Mutations in a nanobody designed against aspartate 1-decarboxylase

The target was aspartate 1-decarboxylase from Rhodospirillales, possibly a single domain of it.

Target sequence: MIMRSVMAVKLHGLCVTRCELLYSGSITLPPPIMESAQLSYGDMVSIYNFNNGARYDTYVIEGSDDKTIGINGPSARLCYKGDRIVVAQYVVTDEKINPRVLFFDDQNREVEFESVF

Starting nanobody, numbered sequentially along the chain: QVKLEESGGGLVQAGGSLRLSCAASGRTSILNLMGWFRQTPGKERELVAAILLDDGYTHYADSVKGRFTISRDNAKSTVYLQMNSLKPEDTAVYYCAAVDFLHRKSYWGPGTQVTVSS

The two are predicted to dock like this:
């Protein structure tokens, strides 16, 4: 049995709406996005920033509204409001899995693949 | 700026195969996503297949799943659409499209005709 780290979730094209330096390190995600992605509070995720190339890990916390994408803690030095990011979750498994890849518009609403074009 | 050019269209018998190519030129390093749409007269364009250029993740319309395969050659800035088991209803103009996510800009090729005779 060979266990591999594989991508389970990819949230593509989220727009950062808030950067909070003086808060515990995390990413705030709206509950509807967490539900669609099957992400839970405390899950570790990787963040990739299109605007500056930064890559870092953090954990997910649940937001109180449907629109806020918050980068919290020291990672706030690696983003500006308006930056575009990927949020990816990797899991260790011996199974083949089909990743959940979700796309978002500039209002952080989930869109069909066609709408990205 | 980016330019897209399709090739490989033509006339083919039902059950046959065709391979479309879309070559991107210009500032291709800004592109994140490429894909194929098709359109018949009087109807809206519909997505056929798409591929993320960073990791190769693919998406297909239900109507072509299992018959069409999209692939990429990042070194040549080219994507391909292998179309197998073609049906008359696949007859359309096929357009290559590409997306720059950072700048919210899309690029489209001029299109190539695919005609599947019964």
């Amino acid at each position: 049995m060979i266990m591999r780290s594989v991508m389970a979730v990819k949230l593509h094209g989220l727009c950062v709406t808030r950067c909070e330096l003086l808060y515990s390190g995390s990413i705030t995600l709206p509950p509807p996005i967490m539900e669609s992605a099957q992400l839970s509070y405390g899950d570790m995720v990787s963040i990739y920033n299109f605007n500056n190339g930064a890559r870092y890990d953090t954990y997910v916390i649940e937001g109180s509204d449907d629109k806020t994408i918050g980068i919290n803690g020291p990672s706030a030095r690696l983003c500006y409001k308006g930056d575009r990011i990927v949020v990816a979750q990797y899991v260790v498994t011996d199974e083949k899995i089909n990743p959940r890849v979700l796309f978002f518009d500039d209002q952080n609403r989930e869109v069909e693949f066609e709408s990205v074009f | 700026q980016v330019k897209l050019e399709e090739s490989g269209g033509g006339l083919v018998q039902a059950g046959g195969s065709l391979r479309l190519s879309c070559a991107a030129s210009g500032r291709t390093s800004i592109l994140n996503l490429m894909g194929w749409f098709r359109q018949t007269p009087g109807k809206e364009r519909e997505l056929v297949a798409a591929i993320l250029l960073d990791d190769g993740y693919t998406h297909y319309a239900d109507s072509v799943k299992g018959r069409f395969t999209i692939s990429r050659d990042n070194a040549k800035s080219t994507v391909y659409l292998q179309m197998n088991s073609l049906k008359p209803e696949d007859t359309a103009v096929y357009y290559c499209a590409a997306v720059d996510f950072l700048h919210r800009k899309s690029y489209w090729g001029p299109g190539t005709q695919v005609t599947v005779s019964s």

All structures were computed rather than measured, as was each mutation's effect on binding.

The first round changed A to G at position 50, in the nanobody's CDR2, and gave a better predicted binder. The alanine had packed against target F113 and F117, whereas glycine only grazed F113. Nearby, binder Y57 traded target P99 for F103, binder F101 traded target F103 for G13 and R84, and binder V99 lost target V116. Removing the methyl group may have let the surfaces settle together differently. This design became the parent.

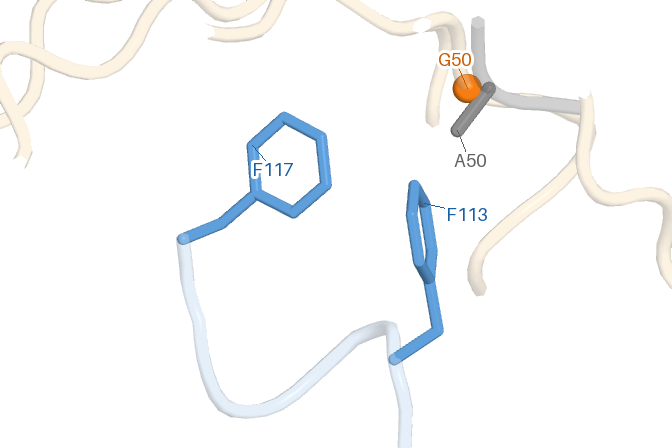
A to G at position 50 beside target F113 and F117, with the old side chain gray, the new one orange and target residues blue. These views use one predicted model apiece and draw its polar contacts as dashes; only those that persist from model to model count as bonds in the text.

Mutating L to D at position 102, in CDR3, was predicted to weaken binding. Leucine had lain against target F50 and N51, and aspartate kept only F50. A charged group was probably a poor partner for that aromatic ring. The parent was kept.

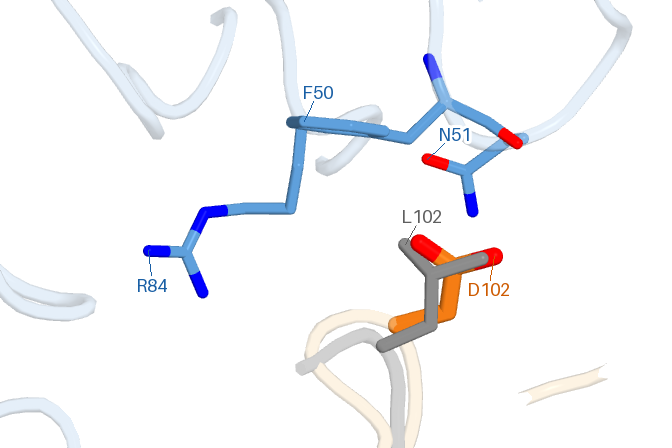
L to D at position 102, with target F50, N51 and R84.

With G to N at position 50, the nanobody was far less likely to bind, by the model. The glycine's light touch on target F113 gave way to a complex that could not be placed with confidence. A polar amide plausibly found neither room nor partners there, and it was discarded.

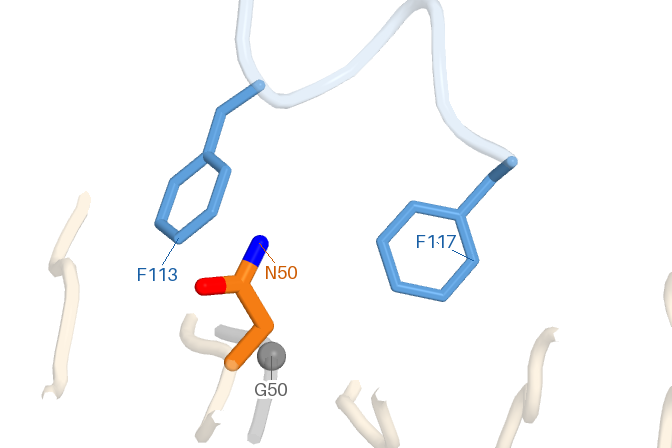
G to N at position 50, with target F113 and F117.

Next, F to L at position 101, in CDR3, was expected to enhance affinity. Phenylalanine had touched target H12, G13, F50, R84 and V116, while leucine packed against just F50 and R84. Since the gain came with a narrower footprint, the smaller, flexible side chain may have fitted with less strain. Leucine joined G50 in the new parent.

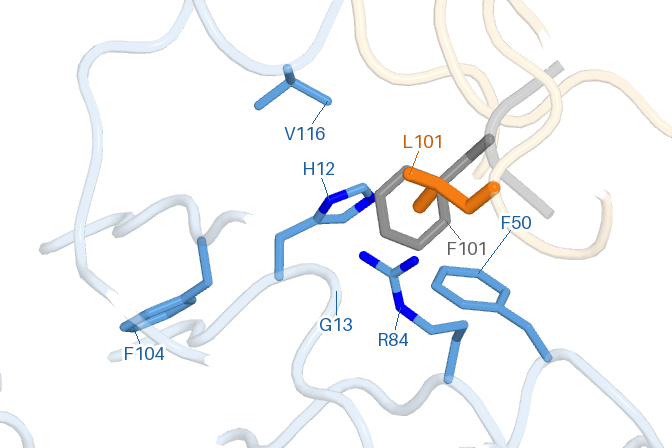
F to L at position 101, with target H12, G13, F50, R84, F104 and V116.

Replacing G with D at position 50 produced a much poorer predicted binder. As with asparagine, no reliable binding arrangement emerged, so the new contacts were unknown. Burying a carboxylate beside target F113, near the acidic E114, would likely be costly. Glycine stayed.

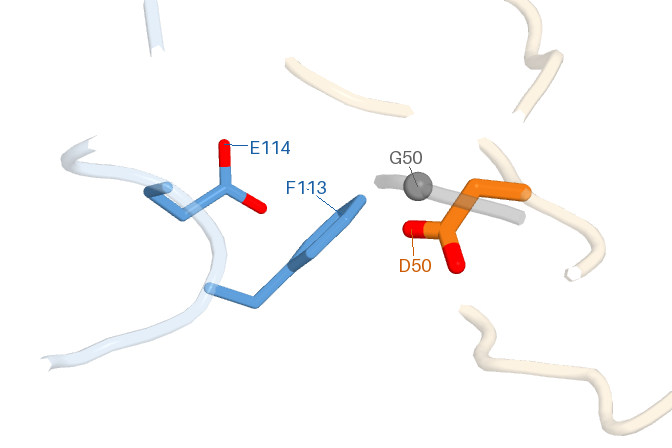
G to D at position 50, with target F113 and E114.

The mutation I to W at position 51, in CDR2, was predicted to weaken binding greatly and was dropped. Both residues made only marginal contact with target F113, so the contacts did not explain the loss. The large indole may have disturbed the nanobody's own packing.

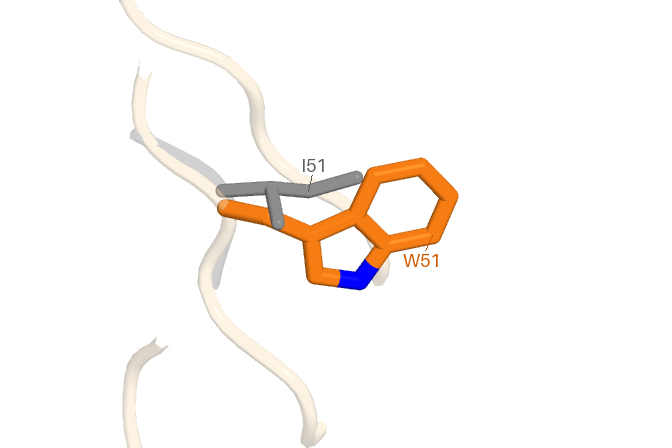
I to W at position 51, with no target residue near enough to be drawn.

In CDR1, L to N at position 33 was expected to reduce affinity. Leucine had rested on a hydrophobic patch formed by target F113, V116 and F117. Asparagine held only F113, and a new contact between binder L52 and that same residue apparently did not compensate. The patch seemed to need a nonpolar partner, and the parent was unchanged.

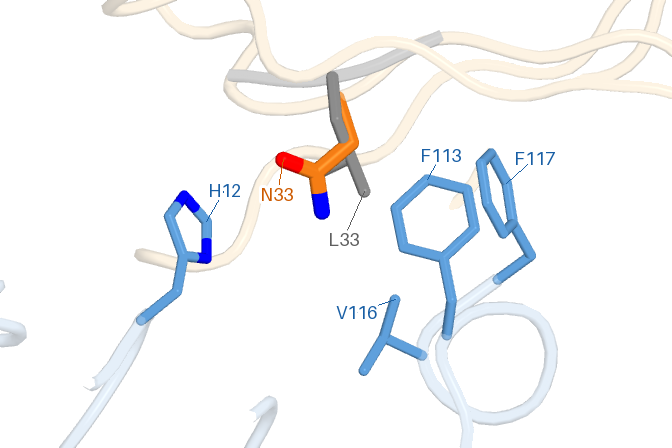
L to N at position 33, with target H12, F113, V116 and F117.

A round with L to V at position 102 yielded a design more likely to bind, by the model. Valine packed against target F50 and N51 just as leucine had, so the contacts alone did not account for the gain. A compact, beta-branched side chain may have covered that surface with less freedom to lose. It was carried forward with G50 and L101.

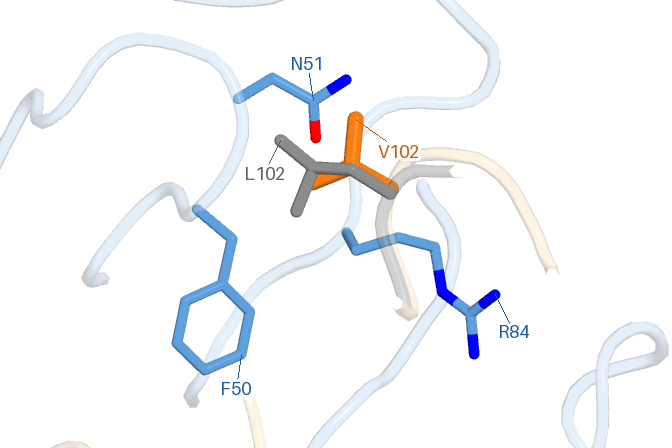
L to V at position 102, with target F50, N51 and R84.

Substituting L with F at position 33 made a poorer predicted binder. The ring kept leucine's contacts with target F113, V116 and F117 and also reached H12, but binder V99 lost target V116. Taken with the asparagine result, this suggested that the site needed moderate size as well as hydrophobicity. Leucine was retained.

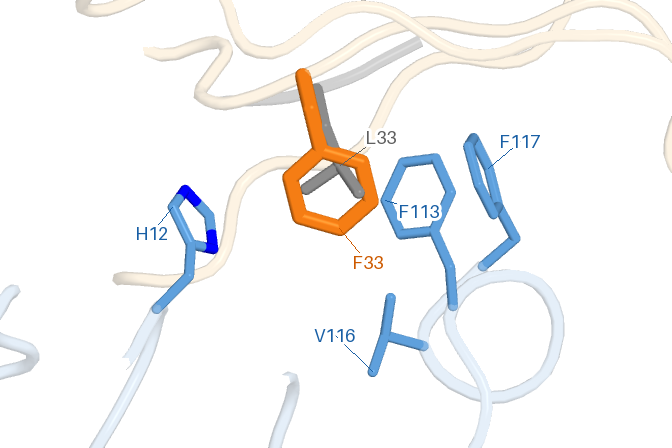
L to F at position 33, with target H12, F113, V116 and F117.

Changing L to V at position 52, in CDR2, was predicted to weaken binding. The shorter side chain still met target H12 and F103 but no longer reached K10, while binder L33 gained target H12. Leucine's extra length probably helped fill this site, and it remained in the parent.

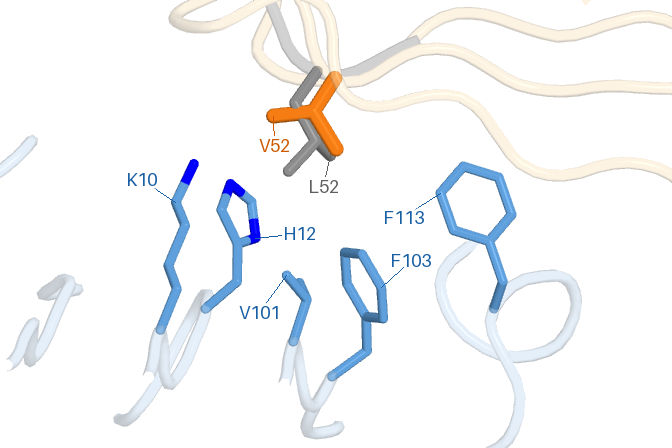
L to V at position 52, with target K10, H12, V101, F103 and F113.

For G to P at position 50, the model indicated a design less likely to bind. Proline packed against target F113 and F117, where glycine had hardly made contact. Its ring may have crowded those residues or strained the nanobody backbone, and it was not adopted.

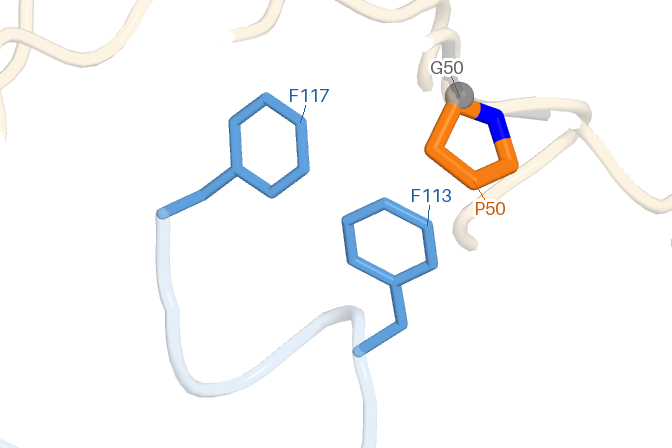
G to P at position 50, with target F113 and F117.

Reverting G to A at position 50 was expected to reduce affinity. Alanine regained its packing against target F113 and F117, but binder framework residue L47 lost target F113. This agreed with the first round and suggested that even a methyl group obstructed the closest fit. The parent kept glycine.

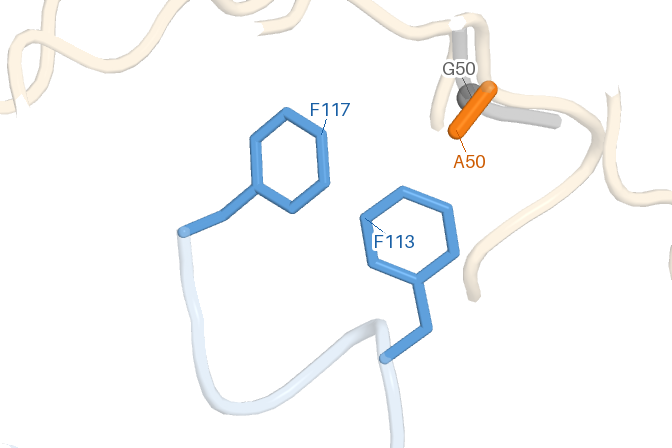
G to A at position 50, with target F113 and F117.

Predicted binding was essentially unchanged by V to I at position 99, in CDR3. Both side chains lay against target V116 and F117, so the added carbon seemed tolerated without finding a new partner. Valine stayed.

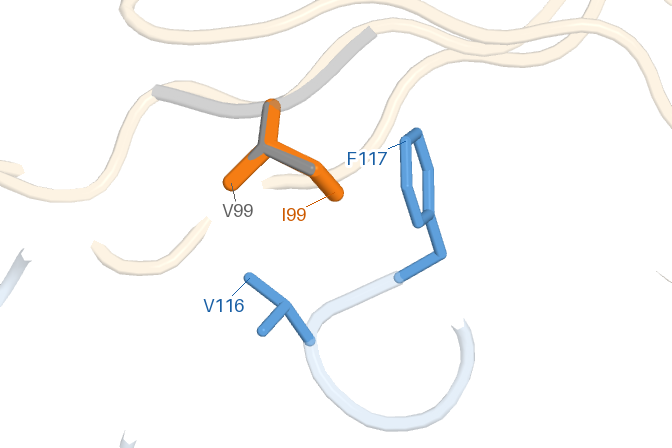
V to I at position 99, with target V116 and F117.

The mutation L to F at position 52 was expected to reduce affinity sharply. Phenylalanine kept target H12 and F103 and added F113, but it lost K10, and binder V99 lost target V116. With valine apparently too short, the ring was probably too bulky or rigid. The parent was retained.

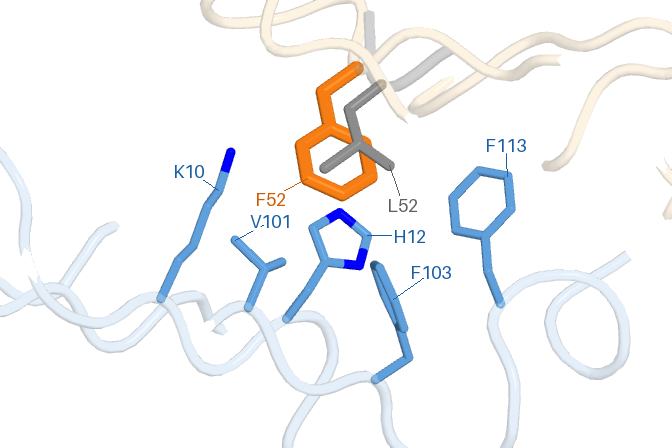
L to F at position 52, with target K10, H12, V101, F103 and F113.

After S to R at position 106, in CDR3, the design was about as likely to bind as the parent, by the model. Serine had only brushed target V116 and F117. Arginine formed a salt bridge with target D106, hydrogen-bonded to the V116 backbone and packed against F117. However, binder R104 lost its own salt bridge to target D106, so one arginine may simply have replaced the other. The mutation was not kept.

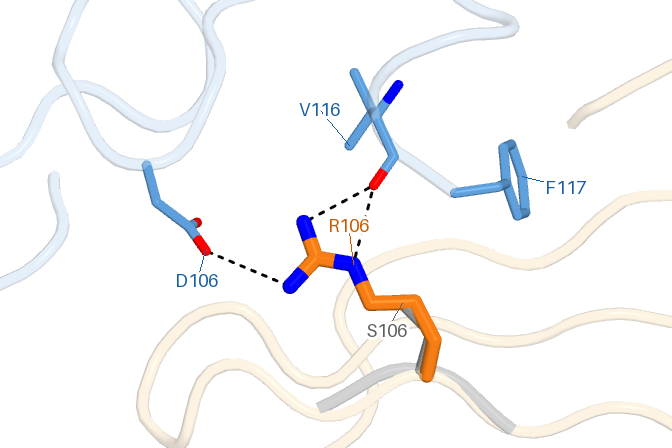
S to R at position 106, with target D106, V116 and F117.

Exchanging V for T at position 102 gave a comparable predicted binder. Threonine, similar to valine in shape, preserved the packing against target F50 and N51. Compact shape thus seemed to matter more than strict hydrophobicity, with a hydroxyl tolerated where aspartate had fared poorly. Valine remained.

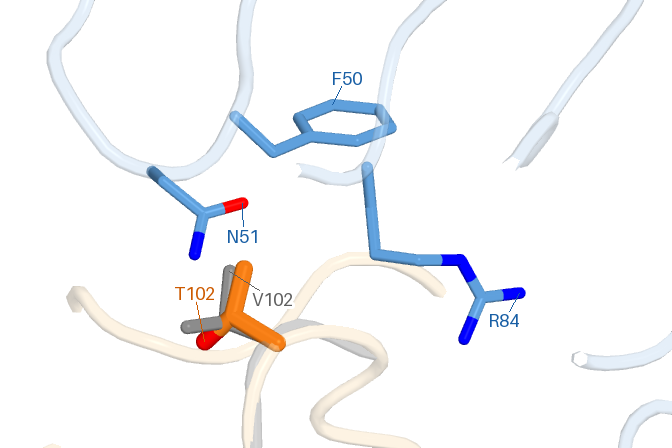
V to T at position 102, with target F50, N51 and R84.

With L to W at position 101, binding was predicted to weaken substantially. Tryptophan kept leucine's contact with target F50 and its backbone hydrogen bond to R84, but exchanged packing on R84 for H12, G13 and V116. Binder V99 also lost target V116. The footprint resembled that of the earlier phenylalanine, suggesting that aromatic bulk crowded this site. Leucine was kept.

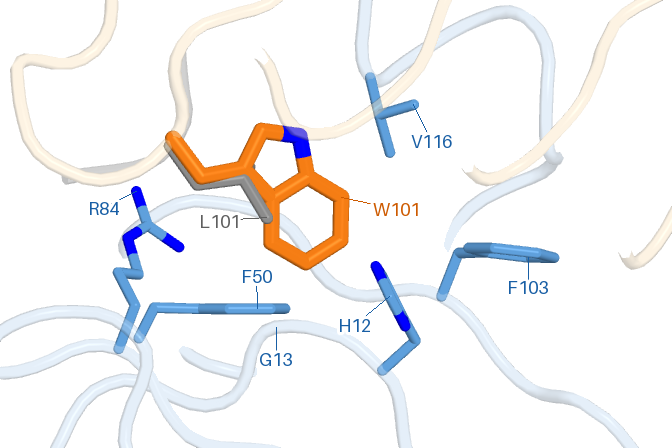
L to W at position 101, with target H12, G13, F50, R84, F103 and V116.

Mutating A to M at position 98, in CDR3, left the expected affinity about the same. Neither residue did more than graze target F117. Binder V99 again lost target V116, so that loss alone was probably not behind the earlier declines. The parent stood.

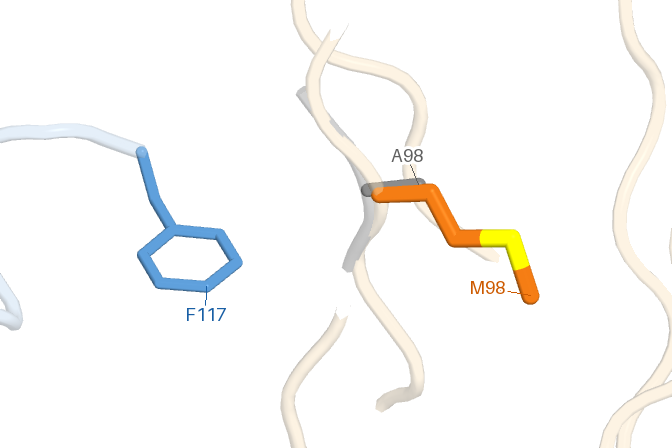
A to M at position 98, with target F117.

The best design combined A to G at position 50, F to L at position 101 and L to V at position 102. It was a much better predicted binder than the starting nanobody, and its interface was modelled with confidence.

Final sequence: QVKLEESGGGLVQAGGSLRLSCAASGRTSILNLMGWFRQTPGKERELVAGILLDDGYTHYADSVKGRFTISRDNAKSTVYLQMNSLKPEDTAVYYCAAVDLVHRKSYWGPGTQVTVSS

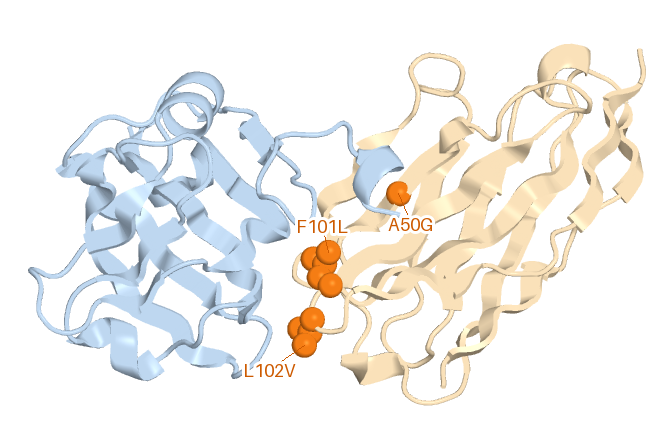
The final complex, with the target pale blue, the nanobody pale orange and side chains that differ from the start as orange spheres.

Overall, the predictions favored close nonpolar coverage of target F113, V116 and F117. Binder L33 and V99 supplied it, together with F37, L47, H59, A97 and W108. Position 33 did best with leucine, position 99 accepted valine or isoleucine, and position 50 favored glycine over every alternative tried.

Elsewhere, the model preferred leucine at binder position 52 against target K10, H12 and F103, leucine at 101 against target F50 and R84, and valine or threonine at 102 against target F50 and N51. Binder D54 and D55 formed salt bridges with target K10, and binder R104 with target D106, although these binder residues were never mutated.

The predictions disfavored aromatic residues at binder positions 33, 52 and 101, tryptophan at 51, asparagine or aspartate at 50, asparagine at 33, aspartate at 102 and shortening to valine at 52. Against this target, well-fitted small and medium side chains were predicted to bind better than bulkier ones that reached more of the surface.